The binder covers a mostly helical surface of clathrin heavy chain from Emiliania huxleyi, where methionines and other nonpolar side chains lie among charged ones. It is a 73-residue minibinder, and its second and third helices face the target. All structures and binding changes here come from computation, not measurement.

Target sequence: MLYKRAKKWSKSVELSKKDKVWDEAIETTAESGDSAIAEELINFFVEQKLNTCFAAALYTCYAQLRPDVVMELAWRNNLNDFAMPFMVQTMREITNKLDTLVEKERKKEEAAAEEKKKAEE

Starting binder: PSAKEKKKAEYREVMKNLRKIAKKDKGNAKIYNEMIKILEPPVEKDEVDKVDDKDFKEFAKLVKEVDRKLEAR

Predicted structure:
Amino acid sequence: MLYKRAKKWSKSVELSKKDKVWDEAIETTAESGDSAIAEELINFFVEQKLNTCFAAALYTCYAQLRPDVVMELAWRNNLNDFAMPFMVQTMREITNKLDTLVEKERKKEEAAAEEKKKAEE
Amino acid sequence: PSAKEKKKAEYREVMKNLRKIAKKDKGNAKIYNEMIKILEPPVEKDEVDKVDDKDFKEFAKLVKEVDRKLEAR
């Protein structure tokens, strides 16, 4: 099932690229959940000088893209303006992960304090 | 100092903060260093006006927030 689904997504994206239906290519790539297809698509947009499509793909396909790959591609091709919203989202996710770790540490401290309180009873 | 020079100083401060958190958060250091590489050309080329100010200020805020949270750990 997954192989057939992934093969269908890749073929659909290639057809959209040939027909120059960029919005469809971006949407299909996002639905696929496939990081390799997403990375291939953003490379294609950069090669074709389709900078607005590059920015749209970063936004729509964010979950499939590795931040370091995206940012290297952007600075190598002078697309820094298009990368700023992606950098903001990356920092938000780092912040969220830190908040999660802090909350887990707080809960561990509460559990330890509760055990200490029971031991003192 | 001009508005442009103030904005360049803000970019330099954000890059300084990114270098600082890159030392504290080794797991994300490559990401922070790539972010620095994106910020350098606008300062070097005197093109800081071309980046959306709203997005930059949000980014700068988040960088400071991460630095603060890493210090608290």

Each trial makes substitutions in the binder and is compared with the best design so far, called the reference. The residues they contact belong to the target.

What happens when the first trial combines Asn17→Asp, Glu34→Met, Asp53→Leu and Val66→Leu? Asn17 and Asp53 have no steady contacts. Glu34 touches Met71 and hydrogen-bonds to Trp75 near the like-charged Glu72, while Val66 meets Met91, Ile94 and Leu98.

Predicted binding is stronger, and this becomes the reference. Met34 rests against Met71 and Glu72, Leu66 keeps Met91 and Ile94, and the other two remain out of contact. Removing the repulsion with Glu72 may help, though no substitution is tested alone.

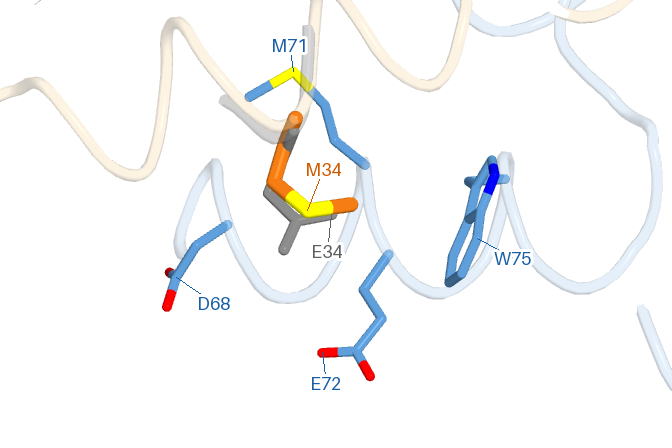
Glu34→Met beside target Asp68, Met71, Glu72 and Trp75, with the old side chain gray, the new one orange and target residues blue. In every panel, a dashed line is a polar contact in that particular model; some don't hold up in repeat predictions, and the text doesn't count them.

Do Glu10→Lys and Val14→Glu matter, given that both sit in the first helix without steady target contact?

Predicted binding is far weaker, and the binder cannot be placed reliably. Contacts do not explain this; the new charges might disturb the binder's own fold.

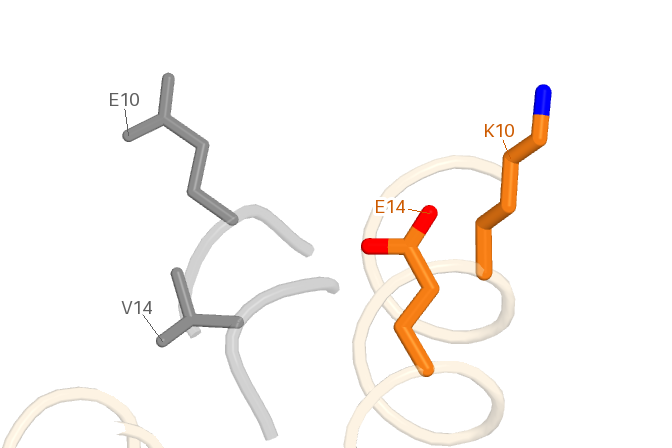
Glu10→Lys and Val14→Glu overlaid on the reference pose, with no target residue close enough to draw.

What about Ala60→Ser, at a third-helix position that also lacks steady contact?

It is predicted to be neutral, so the reference stays. Ser60 likewise does not engage the target, which probably explains the tolerance.

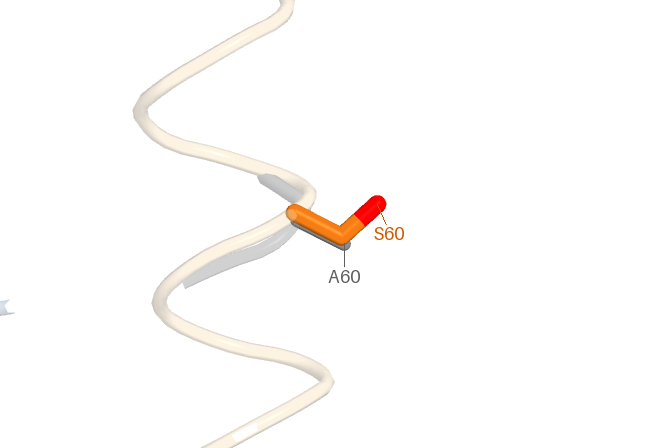
Ala60→Ser, with no target residue close enough to draw.

How do Asn28→Asp and Lys69→Asn fare? Asn28 touches Ile94 from a loop, and Lys69, in the third helix, meets Thr95 and forms a salt bridge with Asp99.

The pair is predicted to be strongly deleterious, leaving the binding pose uncertain. Asparagine cannot make that salt bridge, and aspartate puts charge beside nonpolar Ile94; either could contribute.

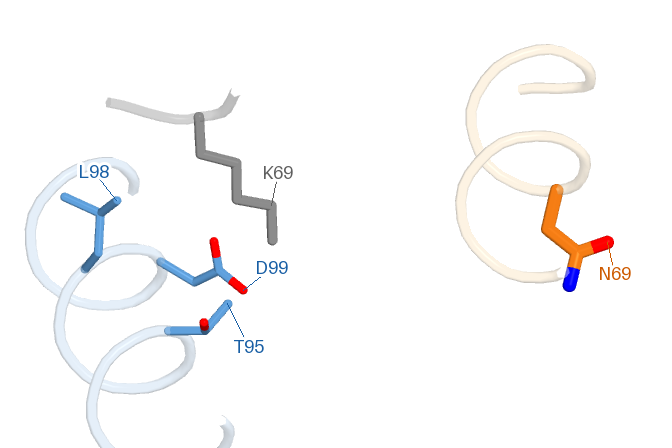
Lys69→Asn overlaid on the reference pose near target Thr95, Leu98 and Asp99.

What follows from Met35→Arg with Leu66→Lys? Met35 reaches from the second helix to Met71, Met87, Thr90 and Met91, while Leu66 covers Met91 and Ile94.

Predicted binding is much weaker, with no dependable arrangement of the complex. Both substitutions bring charge onto a largely nonpolar patch, where shedding water is likely to be costly.

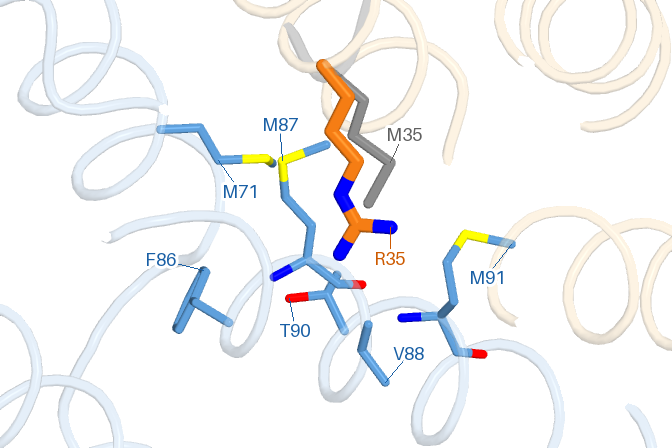
Met35→Arg overlaid on the reference pose among target Met71, Met87, Thr90 and Met91.

Consider Lys45→Leu, Val51→Ile, Asp55→Glu and Glu65→Ala: what is their joint effect? Val51 and Asp55 lie against Met84, whereas Lys45 only grazes Asn78 and Glu65 brushes Thr95.

They are predicted to be highly deleterious, and no clear pose emerges. Larger side chains might crowd Met84, but the contacts single out no cause.

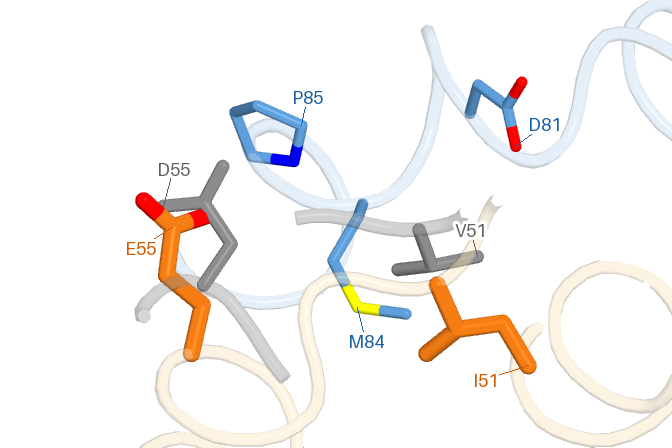
Val51→Ile and Asp55→Glu overlaid on the reference pose near target Asp81, Met84 and Pro85.

What does Leu70→Tyr do near the end of the third helix, where the leucine rests on Leu98?

This substitution alone makes predicted binding far weaker and the binder's placement unreliable. A rigid ring with a polar tip may fit poorly where a branched aliphatic side chain sat.

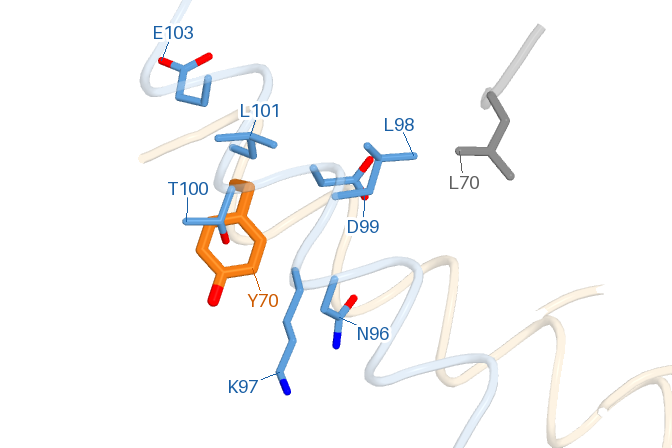
Leu70→Tyr overlaid on the reference pose near target Leu98, Asp99 and Leu101.

How does the second helix respond to Pro42→Leu, where the proline makes only glancing contact with Asn80?

The substitution is predicted to be beneficial and is carried forward. Leu42 settles against Asn80, while binder Ile38 gains Ala74 and binder Lys50 gains Asp81, though contacts from Asp55 and Glu58 are lost. Leucine probably fills this edge better, and may also suit the helix better than proline.

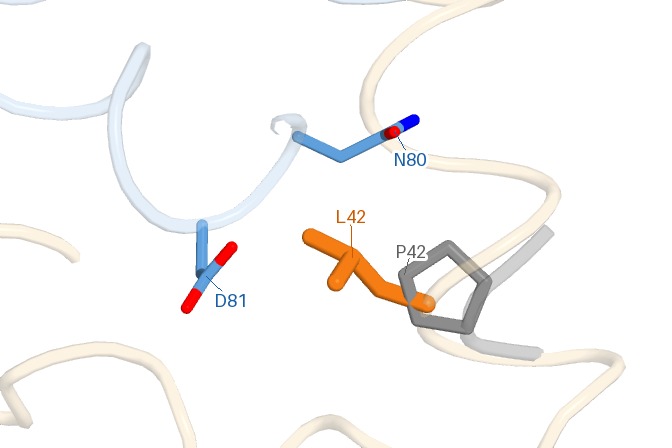
Pro42→Leu beside target Asn80 and Asp81.

What comes of Pro41→Ala with Glu58→Asp? Pro41 skims Asn80, and Glu58, in the third helix, forms a salt bridge with Arg92.

Predicted binding is stronger, and both join the reference. Ala41 lightly touches Trp75 and Asn80, and Asp58 preserves the bridge. Binder Met34 gains Trp75 as Ile38 loses it, and binder Lys45 reaches Asn78, although Glu47 approaches the like-charged Asp81. Removing proline may let the helix settle, but the two effects cannot be separated.

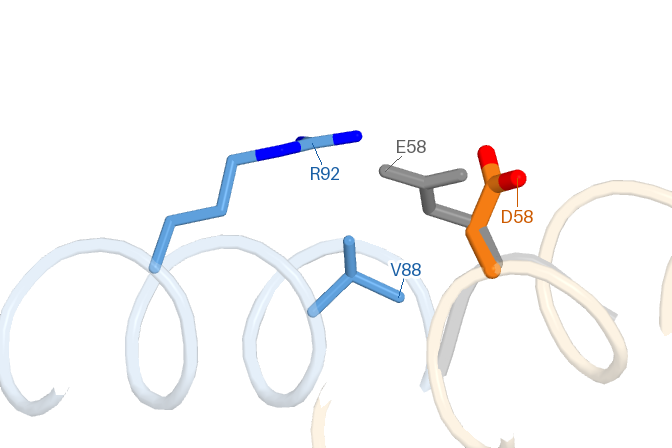
Glu58→Asp beside target Val88 and Arg92.

Where do Met35→Phe, Lys37→Leu, Phe56→Thr and Arg73→Glu lead? Met35 sits among the target's methionines, Lys37 leans on Trp75, and Phe56 grazes Met84. Arg73 lies along Leu98, Leu101 and Val102 and pairs with Glu105.

The combination is predicted to be severely deleterious, with the pose left unresolved. Glu73 would repel Glu105, and phenylalanine may be too rigid for position 35.

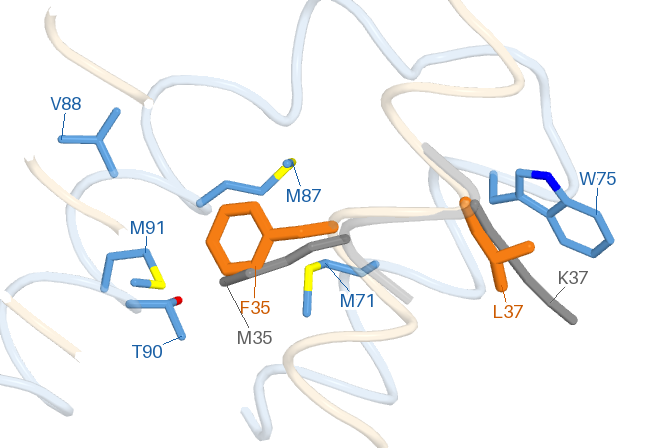
Met35→Phe and Lys37→Leu overlaid on the reference pose near target Met71, Trp75, Met87 and Met91.

What is the effect of Leu42→Ala, with the leucine now contacting both Asn80 and Asp81?

Predicted binding is weaker, so leucine stays. Ala42 only brushes Asn80, and binder Asp58 loses its bridge to Arg92. Since alanine also suits a helix, leucine's advantage probably comes from its reach, beyond simply replacing proline.

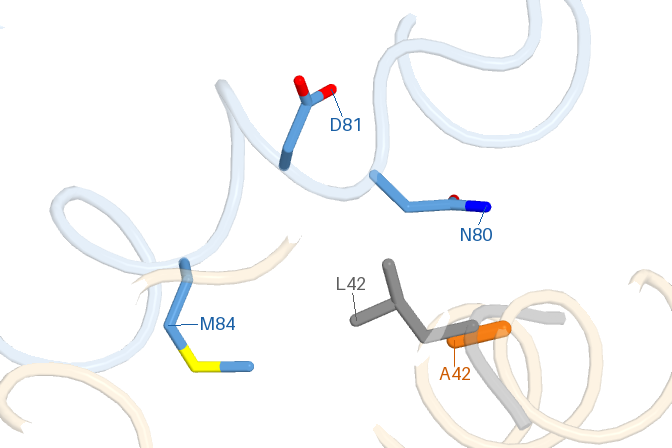
Leu42→Ala beside target Asn80, Asp81 and Met84.

How does the binder take Met35→Gln, Leu39→His, Ala41→Val and Lys50→Asn? Met35 and Leu39 both contact Met87, Ala41 skims Trp75 and Asn80, and Lys50 touches Asp81 from a loop.

Much weaker binding is predicted, without a trustworthy pose. Polar groups around Met87 are a plausible cause, though the other substitutions may contribute.

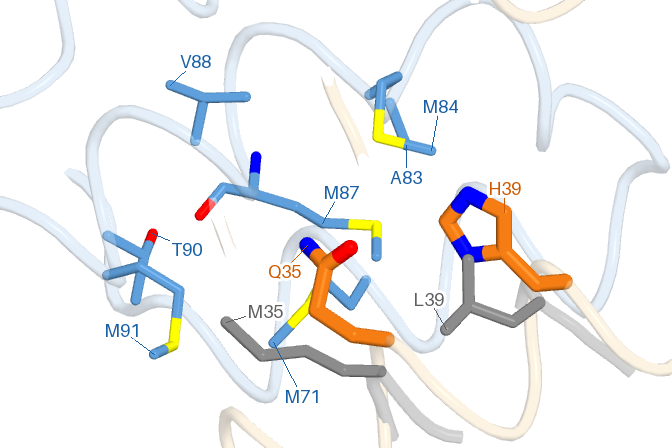
Met35→Gln and Leu39→His overlaid on the reference pose near target Met71, Met84, Met87 and Met91.

What does Leu66→Phe change, where leucine covers Met91 and Ile94?

The swap is predicted to be neutral and is not kept. Phe66 adds Thr95 and Leu98, but binder Leu70 loses Leu98, so the ring may merely take over its neighbor's role.

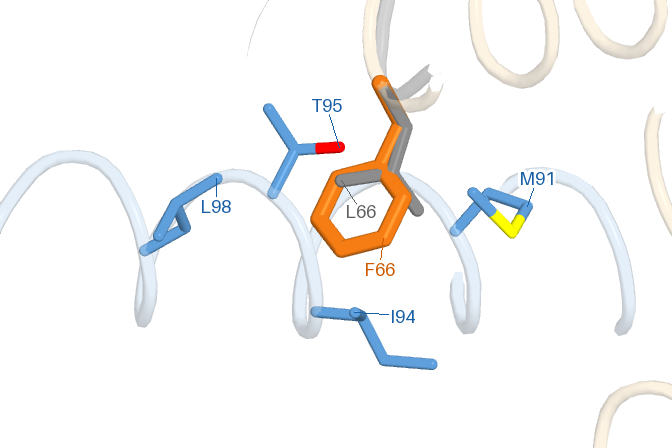
Leu66→Phe beside target Met91, Ile94, Thr95 and Leu98.

What results from Lys30→His, Leu39→Trp, Leu42→Ser and Val63→Trp? Lys30 forms a salt bridge with Asp68, Leu39 meets Met87, Leu42 meets Asn80 and Asp81, and Val63 meets Met91.

Predicted binding is far weaker. His30 touches Asp68 without the bridge, Trp39 contacts Met84 instead of Met87, and Ser42 and Trp63 only graze Asn80 and Met91, respectively. The tryptophans may be too bulky to nest properly, while serine, like alanine, seems too short.

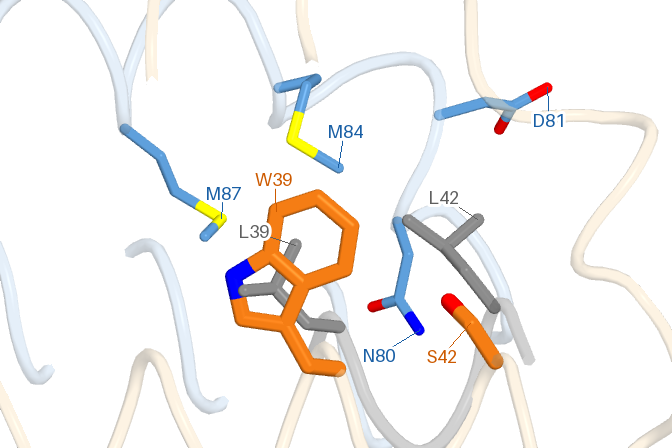
Leu39→Trp and Leu42→Ser beside target Asn80, Asp81, Met84 and Met87.

How do Val51→Glu and Leu62→Ala turn out? Val51 lies against Asp81 and Met84, and Leu62 spans Val88, Met91 and Arg92.

Together they are predicted to be strongly deleterious, and the binder's position becomes uncertain. Glutamate could repel Asp81, while alanine probably leaves a gap.

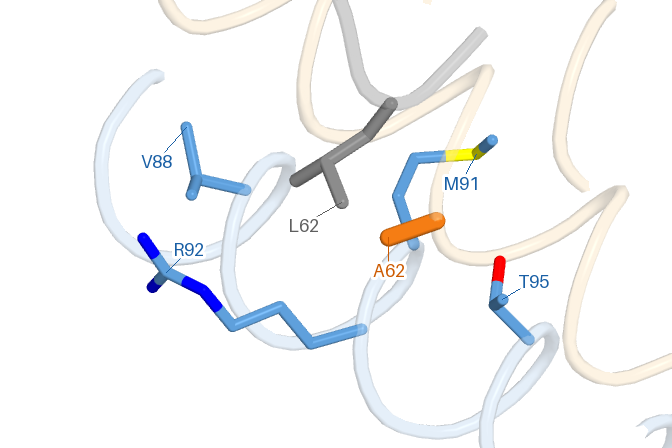
Leu62→Ala overlaid on the reference pose near target Val88, Met91, Arg92 and Thr95.

What happens with Asp55→Phe, Phe59→Tyr, Leu62→Phe and Lys69→Ser, all in the third helix? Asp55 brushes Met84, Pro85 and Val88, and Phe59 contacts Met84, Met87, Val88 and Met91. Leu62 sits alongside, and Lys69 pairs with Asp99.

Predicted binding is much weaker, with no reliable complex. Added bulk, a buried hydroxyl and the lost salt bridge are all possible causes.

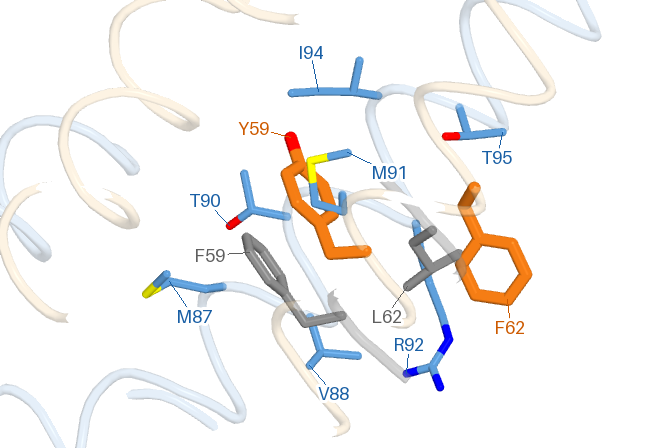
Phe59→Tyr and Leu62→Phe overlaid on the reference pose near target Met87, Val88, Met91 and Arg92.

The best design overall carries Asn17→Asp, Glu34→Met, Pro41→Ala, Pro42→Leu, Asp53→Leu, Glu58→Asp and Val66→Leu. Its interface is modelled with confidence, and its predicted binding is far stronger than the starting binder's.

Final binder: PSAKEKKKAEYREVMKDLRKIAKKDKGNAKIYNMMIKILEALVEKDEVDKVDLKDFKDFAKLVKELDRKLEAR

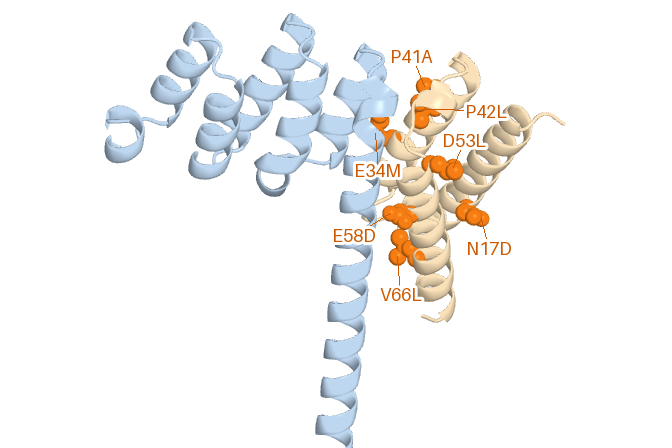
The final complex, with the target pale blue, the binder pale orange and side chains that differ from the start as orange spheres.

The predictions favor a closely fitted nonpolar center, with binder Met35, Leu39, Phe59, Leu62 and Val63 covering the patch around target Met87, Val88 and Met91. They favor leucine over proline or alanine at binder position 42, and leucine over tyrosine at 70, while 66 accepts leucine or phenylalanine. The best design also has uncharged Met34 beside target Glu72, and salt bridges from binder Lys30, Asp58, Lys69 and Arg73 to target Asp68, Arg92, Asp99 and Glu105, respectively.

Mostly on the evidence of combined substitutions, the predictions disfavor polar groups or large size changes in the center, losing those salt bridges, and changing charges at binder positions 10 and 14, even though these lie away from the target.